A nanobody against a Moraxella PIN domain-containing protein

Target sequence: MNKSCFFDSNILIYAMSDDYPKNQIAQELLNTHHVVISTQVINEFCNVMIKKRYVDFDKLTYIISAFANDYDILTVDTKLAIHALNIKAKYHYSYWDSLMIACALQSNTPILYSEDMHHNHIIENKLTIINPFYKENP

Starting nanobody, numbered sequentially along the chain: QVQLVESGGGLVRTGGSLRLSCAASGSLSGLVQSKWYRQAPGLQREWIATIFEDDLIFYASSVEGRFTGSRENEETVYLYLNNLEPEDTAVYYCEVTDLEIRETYWGQGTQVTVSS

Co-folded model of the target and the binder:
Amino acid sequence: MNKSCFFDSNILIYAMSDDYPKNQIAQELLNTHHVVISTQVINEFCNVMIKKRYVDFDKLTYIISAFANDYDILTVDTKLAIHALNIKAKYHYSYWDSLMIACALQSNTPILYSEDMHHNHIIENKLTIINPFYKENP
Amino acid sequence: QVQLVESGGGLVRTGGSLRLSCAASGSLSGLVQSKWYRQAPGLQREWIATIFEDDLIFYASSVEGRFTGSRENEETVYLYLNNLEPEDTAVYYCEVTDLEIRETYWGQGTQVTVSS
């Protein structure tokens, strides 16, 4: 059985960028795992892609349609927002990072891939946050 | 019903090149995603490339820099295989998804054999 992994929006954003080697690492992760994301990830991705103009605006609908076909997408609801507040109170991440963690916990994924959170942090003895770009010594 | 046909495989020497084609019979929507996979005997299918557009293609690290994908139109994509090695020997498959109707099609594969 292959386990699903949860992905933060920054991984999807890197995959669309020209920031080598992070873009290649992200691209391979997204195509060799069972990918789970949330509607928060979709919204953050769209916002950044629009601001940064990494792709033509006309291509965004196509890219989101491809994500919806390839990935499991968890809808963020009020119950998840309440869980995010509890995560924030306990672990002291920002609200948006806490919502990401709450969604990863809800999806029963053992790994949350993210650049911006604490690498190797174990949440609730269930979820490990992994920075896929982390290097101890280049 | 849409059928996909891969072609362009064959026997080549190490260092050689091939162009694989994947062509659909019938019409697809204007919203199409294409992927290439390969499978060597006794091994699991391996993802090679995902083609969104000619300027937006993801590659597996095992082929990055050697293989190049392209899209001619909604019905036809290519995979250019350069600097082939014996480890590239496999049946190559294309997968095409019509995102508008959420239908995914597979070809029957084309054999690539790389000899020393």

Every structure and binding outcome here was computed, and none was measured experimentally.

The binder was first altered by p.Gln33Arg in CDR1 and p.Glu53Asp in CDR2. Its predicted grip tightened, and this design became the parent. Gln33 had hydrogen-bonded to target Asp70, whereas the positively charged Arg33 formed a salt bridge. Glu53 had rested against target Tyr62, whereas Asp53 paired with target Lys59. Either charge pair may have helped, though contacts also shifted elsewhere, including a new hydrogen bond from binder Lys35 to target Asn31.

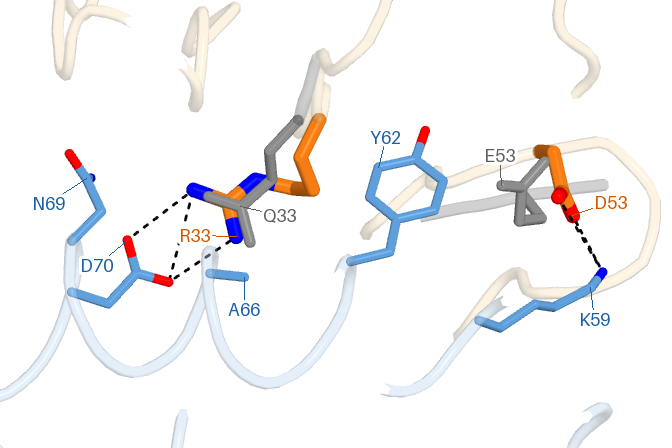
Mutations p.Gln33Arg and p.Glu53Asp near target Lys59, Tyr62 and Asp70, with old side chains gray, new ones orange and target residues blue. Dashes in these pictures mark polar contacts in a single prediction; the text goes by what most predictions agree on, which may be fewer bonds.

With p.Lys35Asn in CDR1 and p.Leu56Glu in CDR2, the design was predicted to bind far more loosely than the parent. It could not be placed reliably on the target. Lys35 had bonded to target Asn31 and Asp70, and Leu56 had lain against target Lys59 and Ile63. Losing the positive charge, putting a carboxylate beside hydrophobic Ile63, or both, could have been responsible.

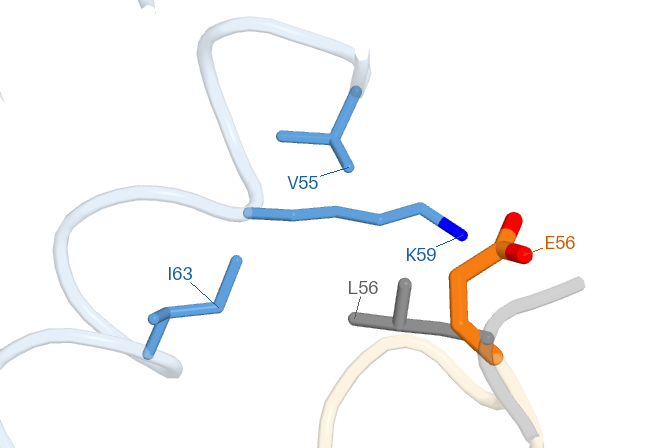
Mutation p.Leu56Glu, laid onto the parent's pose, with target Val55, Lys59 and Ile63.

Combining p.Leu31Asn in CDR1 with p.Leu99Gly in CDR3 was strongly unfavorable for predicted binding. The binder's new Asn31 still touched target Tyr62, as leucine had. Leu99 had covered target Tyr62, Ser65, Ala66 and Asn69, but glycine, lacking a side chain, kept no stable contact. That lost packing seemed the likelier cause, although neither mutation was tried alone.

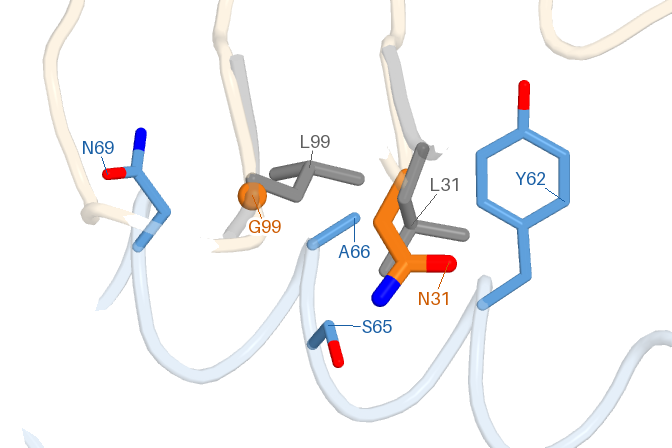
Mutations p.Leu99Gly and p.Leu31Asn with target Tyr62, Ser65, Ala66 and Asn69.

The parent was next altered by p.Phe58Leu in CDR2 and p.Leu99Ile. Its modelled grip loosened greatly. Leu58 met target Met16 and Gln27 just as phenylalanine had, while Ile99 kept Leu99's partners except Asn69. These modest differences hardly explained so large a drop, though a smaller surface at 58 or altered branching at 99 may have spoiled the fit.

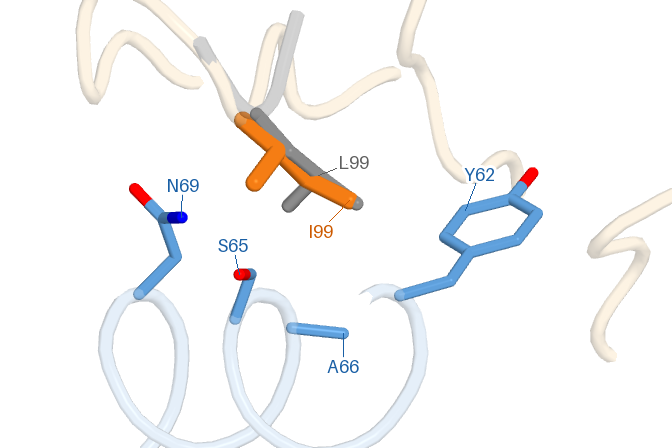
Mutation p.Leu99Ile with target Tyr62, Ser65, Ala66 and Asn69.

With p.Leu31Phe and p.Leu56Gln, the design was expected to bind much more weakly than the parent. No dependable binding arrangement emerged. A bulkier ring may have crowded target Tyr62, where Leu31 had sat, or polar glutamine may have suited target Ile63 less well than Leu56 had.

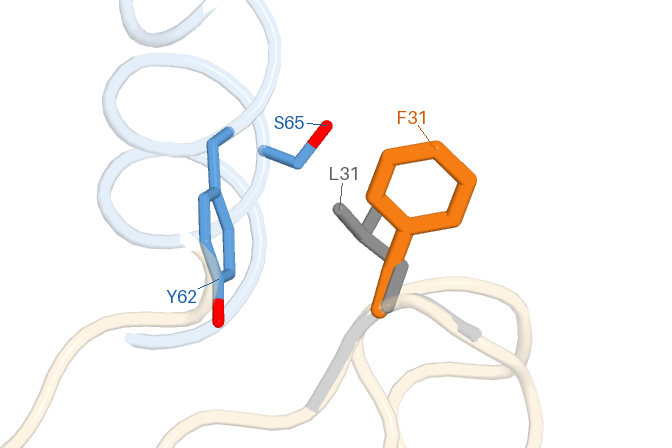
Mutation p.Leu31Phe, laid onto the parent's pose, with target Tyr62 and Ser65.

The CDR2 mutation p.Tyr59Phe was roughly neutral for predicted binding, and was not kept. Both rings only grazed target Gln24, which suggested that the tyrosine hydroxyl contributed little.

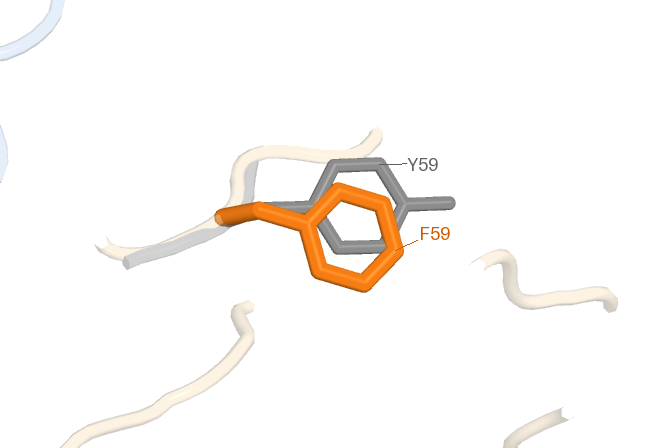
Mutation p.Tyr59Phe, with no target residue close enough to draw.

The binder was then altered by p.Lys35Arg alone. Its computed grip loosened, so lysine stayed. Arginine preserved the salt bridge to target Asp70 but lost the hydrogen bond to target Asn31, and a new contact between binder Arg102 and target Ala68 did not compensate. Positive charge alone was apparently insufficient, with lysine's compact amino group better able to serve both partners.

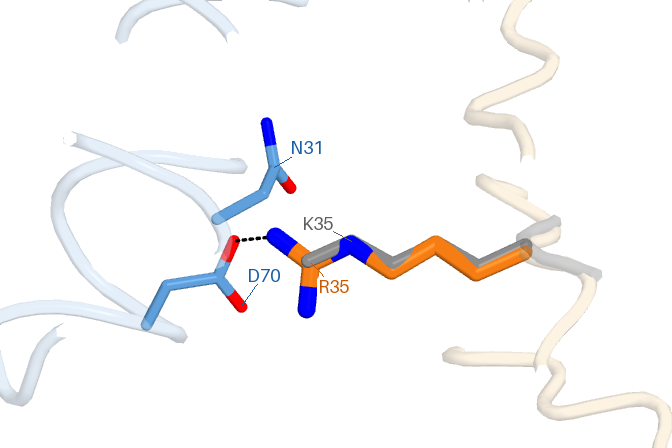
Mutation p.Lys35Arg with target Asn31 and Asp70.

With p.Glu103Thr and p.Thr104Asn in CDR3, the design was predicted to bind more tightly, and it became the parent. Glu103 had made no lasting contact, and Thr103 only brushed target Asn69. At 104, threonine's glancing contact with Asn69 became a hydrogen bond from asparagine, whose amide can both donate and accept. That bond was a plausible source of the gain, though removing the negative charge may also have mattered.

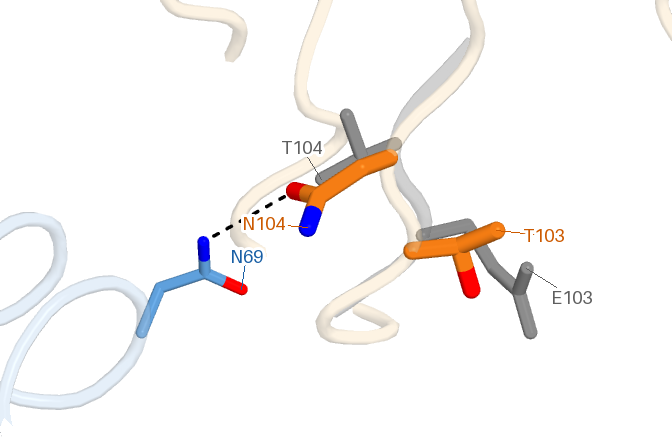
Mutations p.Thr104Asn and p.Glu103Thr with target Asn69.

Pairing p.Phe58Ile with p.Asn104Tyr was highly unfavorable for modelled binding. The complex became too uncertain for contacts to be assigned. The mutations removed both the ring that had lain on target Met16 and Gln27 and the amide that had bonded to target Asn69, so either could have caused the decline.

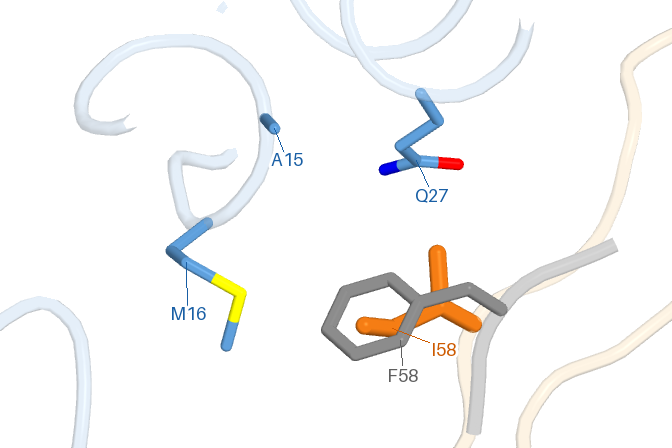
Mutation p.Phe58Ile with target Ala15, Met16 and Gln27.

The parent was altered by p.Gly30Ser in CDR1 and p.Thr103Arg. Its predicted grip stayed about the same, and neither mutation was retained. Position 30 had no persistent target contact with either residue, and Arg103, like threonine, merely skimmed target Asn69. Both positions appeared peripheral.

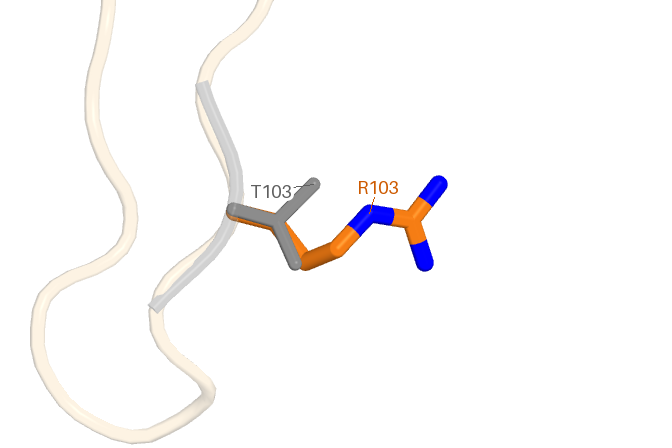
Mutation p.Thr103Arg, with no target residue near enough to show.

With p.Val32Leu and p.Arg33His in CDR1, the design was predicted to bind more loosely than the parent. Leu32 kept valine's backbone hydrogen bond to target Tyr62. Histidine, shorter than arginine and mostly uncharged, touched target Ala66 and reduced the salt bridge with target Asp70 to a hydrogen bond. Binder Lys35 and Asn104 also lost their hydrogen bonds, while CDR2 gained some contacts. The weakened polar network probably contributed, but the mutations were not separated.

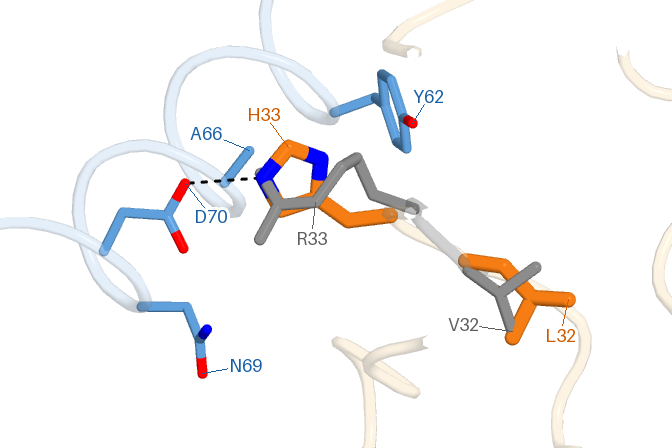
Mutations p.Arg33His and p.Val32Leu with target Tyr62, Ala66, Asn69 and Asp70.

The CDR3 mutation p.Thr97Ser was favorable for predicted binding, and was carried forward. Threonine had scarcely reached target Asn69, whereas serine hydrogen-bonded to it. Dropping the methyl group presumably freed the hydroxyl to turn toward the amide.

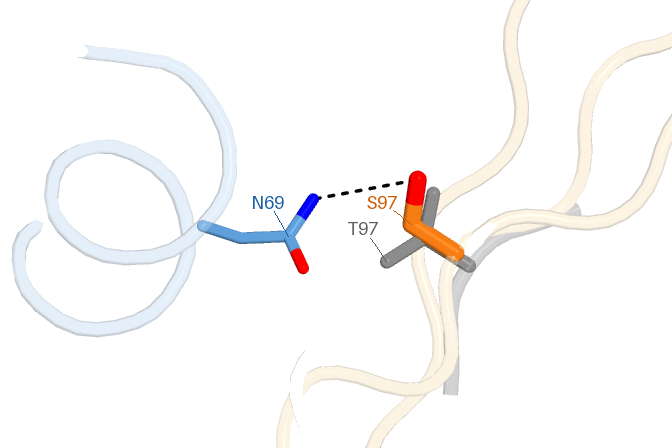
Mutation p.Thr97Ser with target Asn69.

This parent was altered by p.Lys35Ser and p.Tyr59Leu. Its modelled grip loosened sharply. Short, neutral serine lost lysine's bonds to target Asn31 and Asp70, and framework Trp47 lost contact with target Gln27. Binder position 59 remained marginal, brushing target Gln27 instead of Gln24, so the missing lysine was the likelier cause.

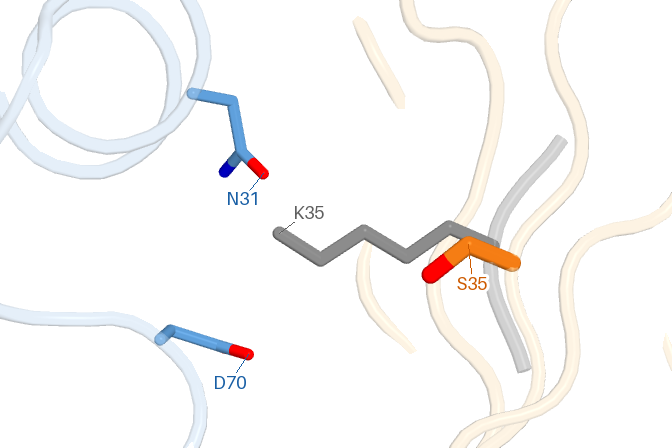
Mutation p.Lys35Ser with target Asn31 and Asp70.

With p.Phe52Ser alone in CDR2, the design was expected to bind far more weakly than the parent. It found no credible position on the target. Phe52 had packed against target Tyr62 and Ala66 while making a backbone hydrogen bond to Tyr62. Small, polar serine presumably could not replace that broad nonpolar surface.

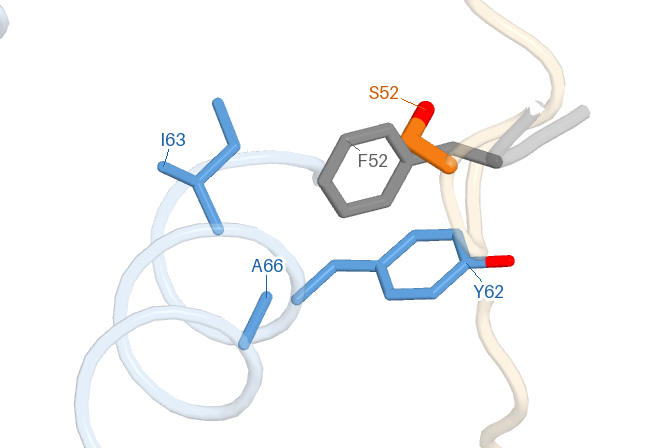
Mutation p.Phe52Ser, laid onto the parent's pose, with target Tyr62, Ile63 and Ala66.

Combining p.Phe52Ser with p.Asp53Val was very unfavorable for computed binding. The binder shifted, and neither new residue held onto the target. Binder Asp54 took over Asp53's salt bridge with target Lys59, but binder Val32 and Leu56 lost their contacts with target Tyr62 and Ile63, respectively. As before, the missing ring may have been enough to unseat the binder.

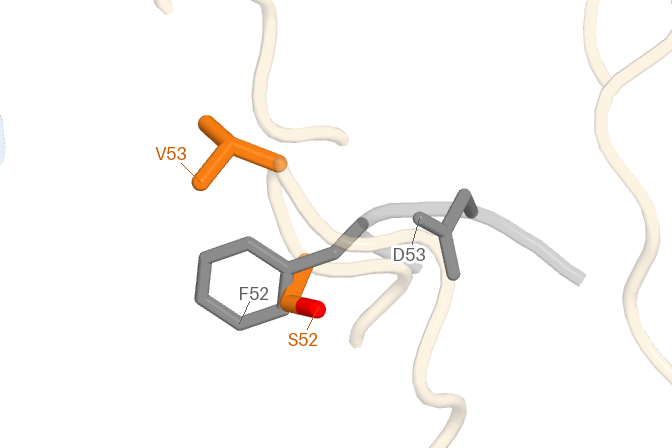
Mutations p.Phe52Ser and p.Asp53Val, with the parent laid onto the new pose and no target residue close enough to draw.

The best design carried p.Gln33Arg, p.Glu53Asp, p.Thr97Ser, p.Glu103Thr and p.Thr104Asn. It was predicted to bind far better than the starting nanobody, with a confidently modelled interface.

Final sequence: QVQLVESGGGLVRTGGSLRLSCAASGSLSGLVRSKWYRQAPGLQREWIATIFDDDLIFYASSVEGRFTGSRENEETVYLYLNNLEPEDTAVYYCEVSDLEIRTNYWGQGTQVTVSS

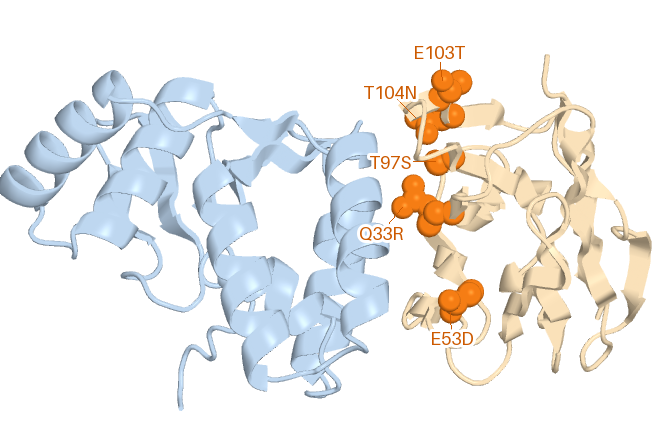
The final complex, with the target pale blue, the binder pale orange and side chains that differ from the start as orange spheres.

Overall, the predictions favored hydrophobic packing around target Tyr62, Ile63 and Ala66, supplied by binder Phe52, Leu31, Leu56 and Leu99, with Phe58 covering target Met16 and Gln27. The evidence was clearest for Phe52, since the others were changed only in pairs. Around this packing, they favored matched polar partners: Arg33 and Lys35 for target Asp70, Asp53 for target Lys59, and small hydrogen-bonding side chains, Ser97 and Asn104, for target Asn69. Framework Trp47, Ser61 and Glu64 also met the target's Gln24 to Asn31 stretch but were never varied.

Binder positions 30, 59 and 103 looked tolerant of some substitution. The predictions argued against shrinking the packing residues or making them polar, removing the charge at 33, and replacing Lys35, even with arginine.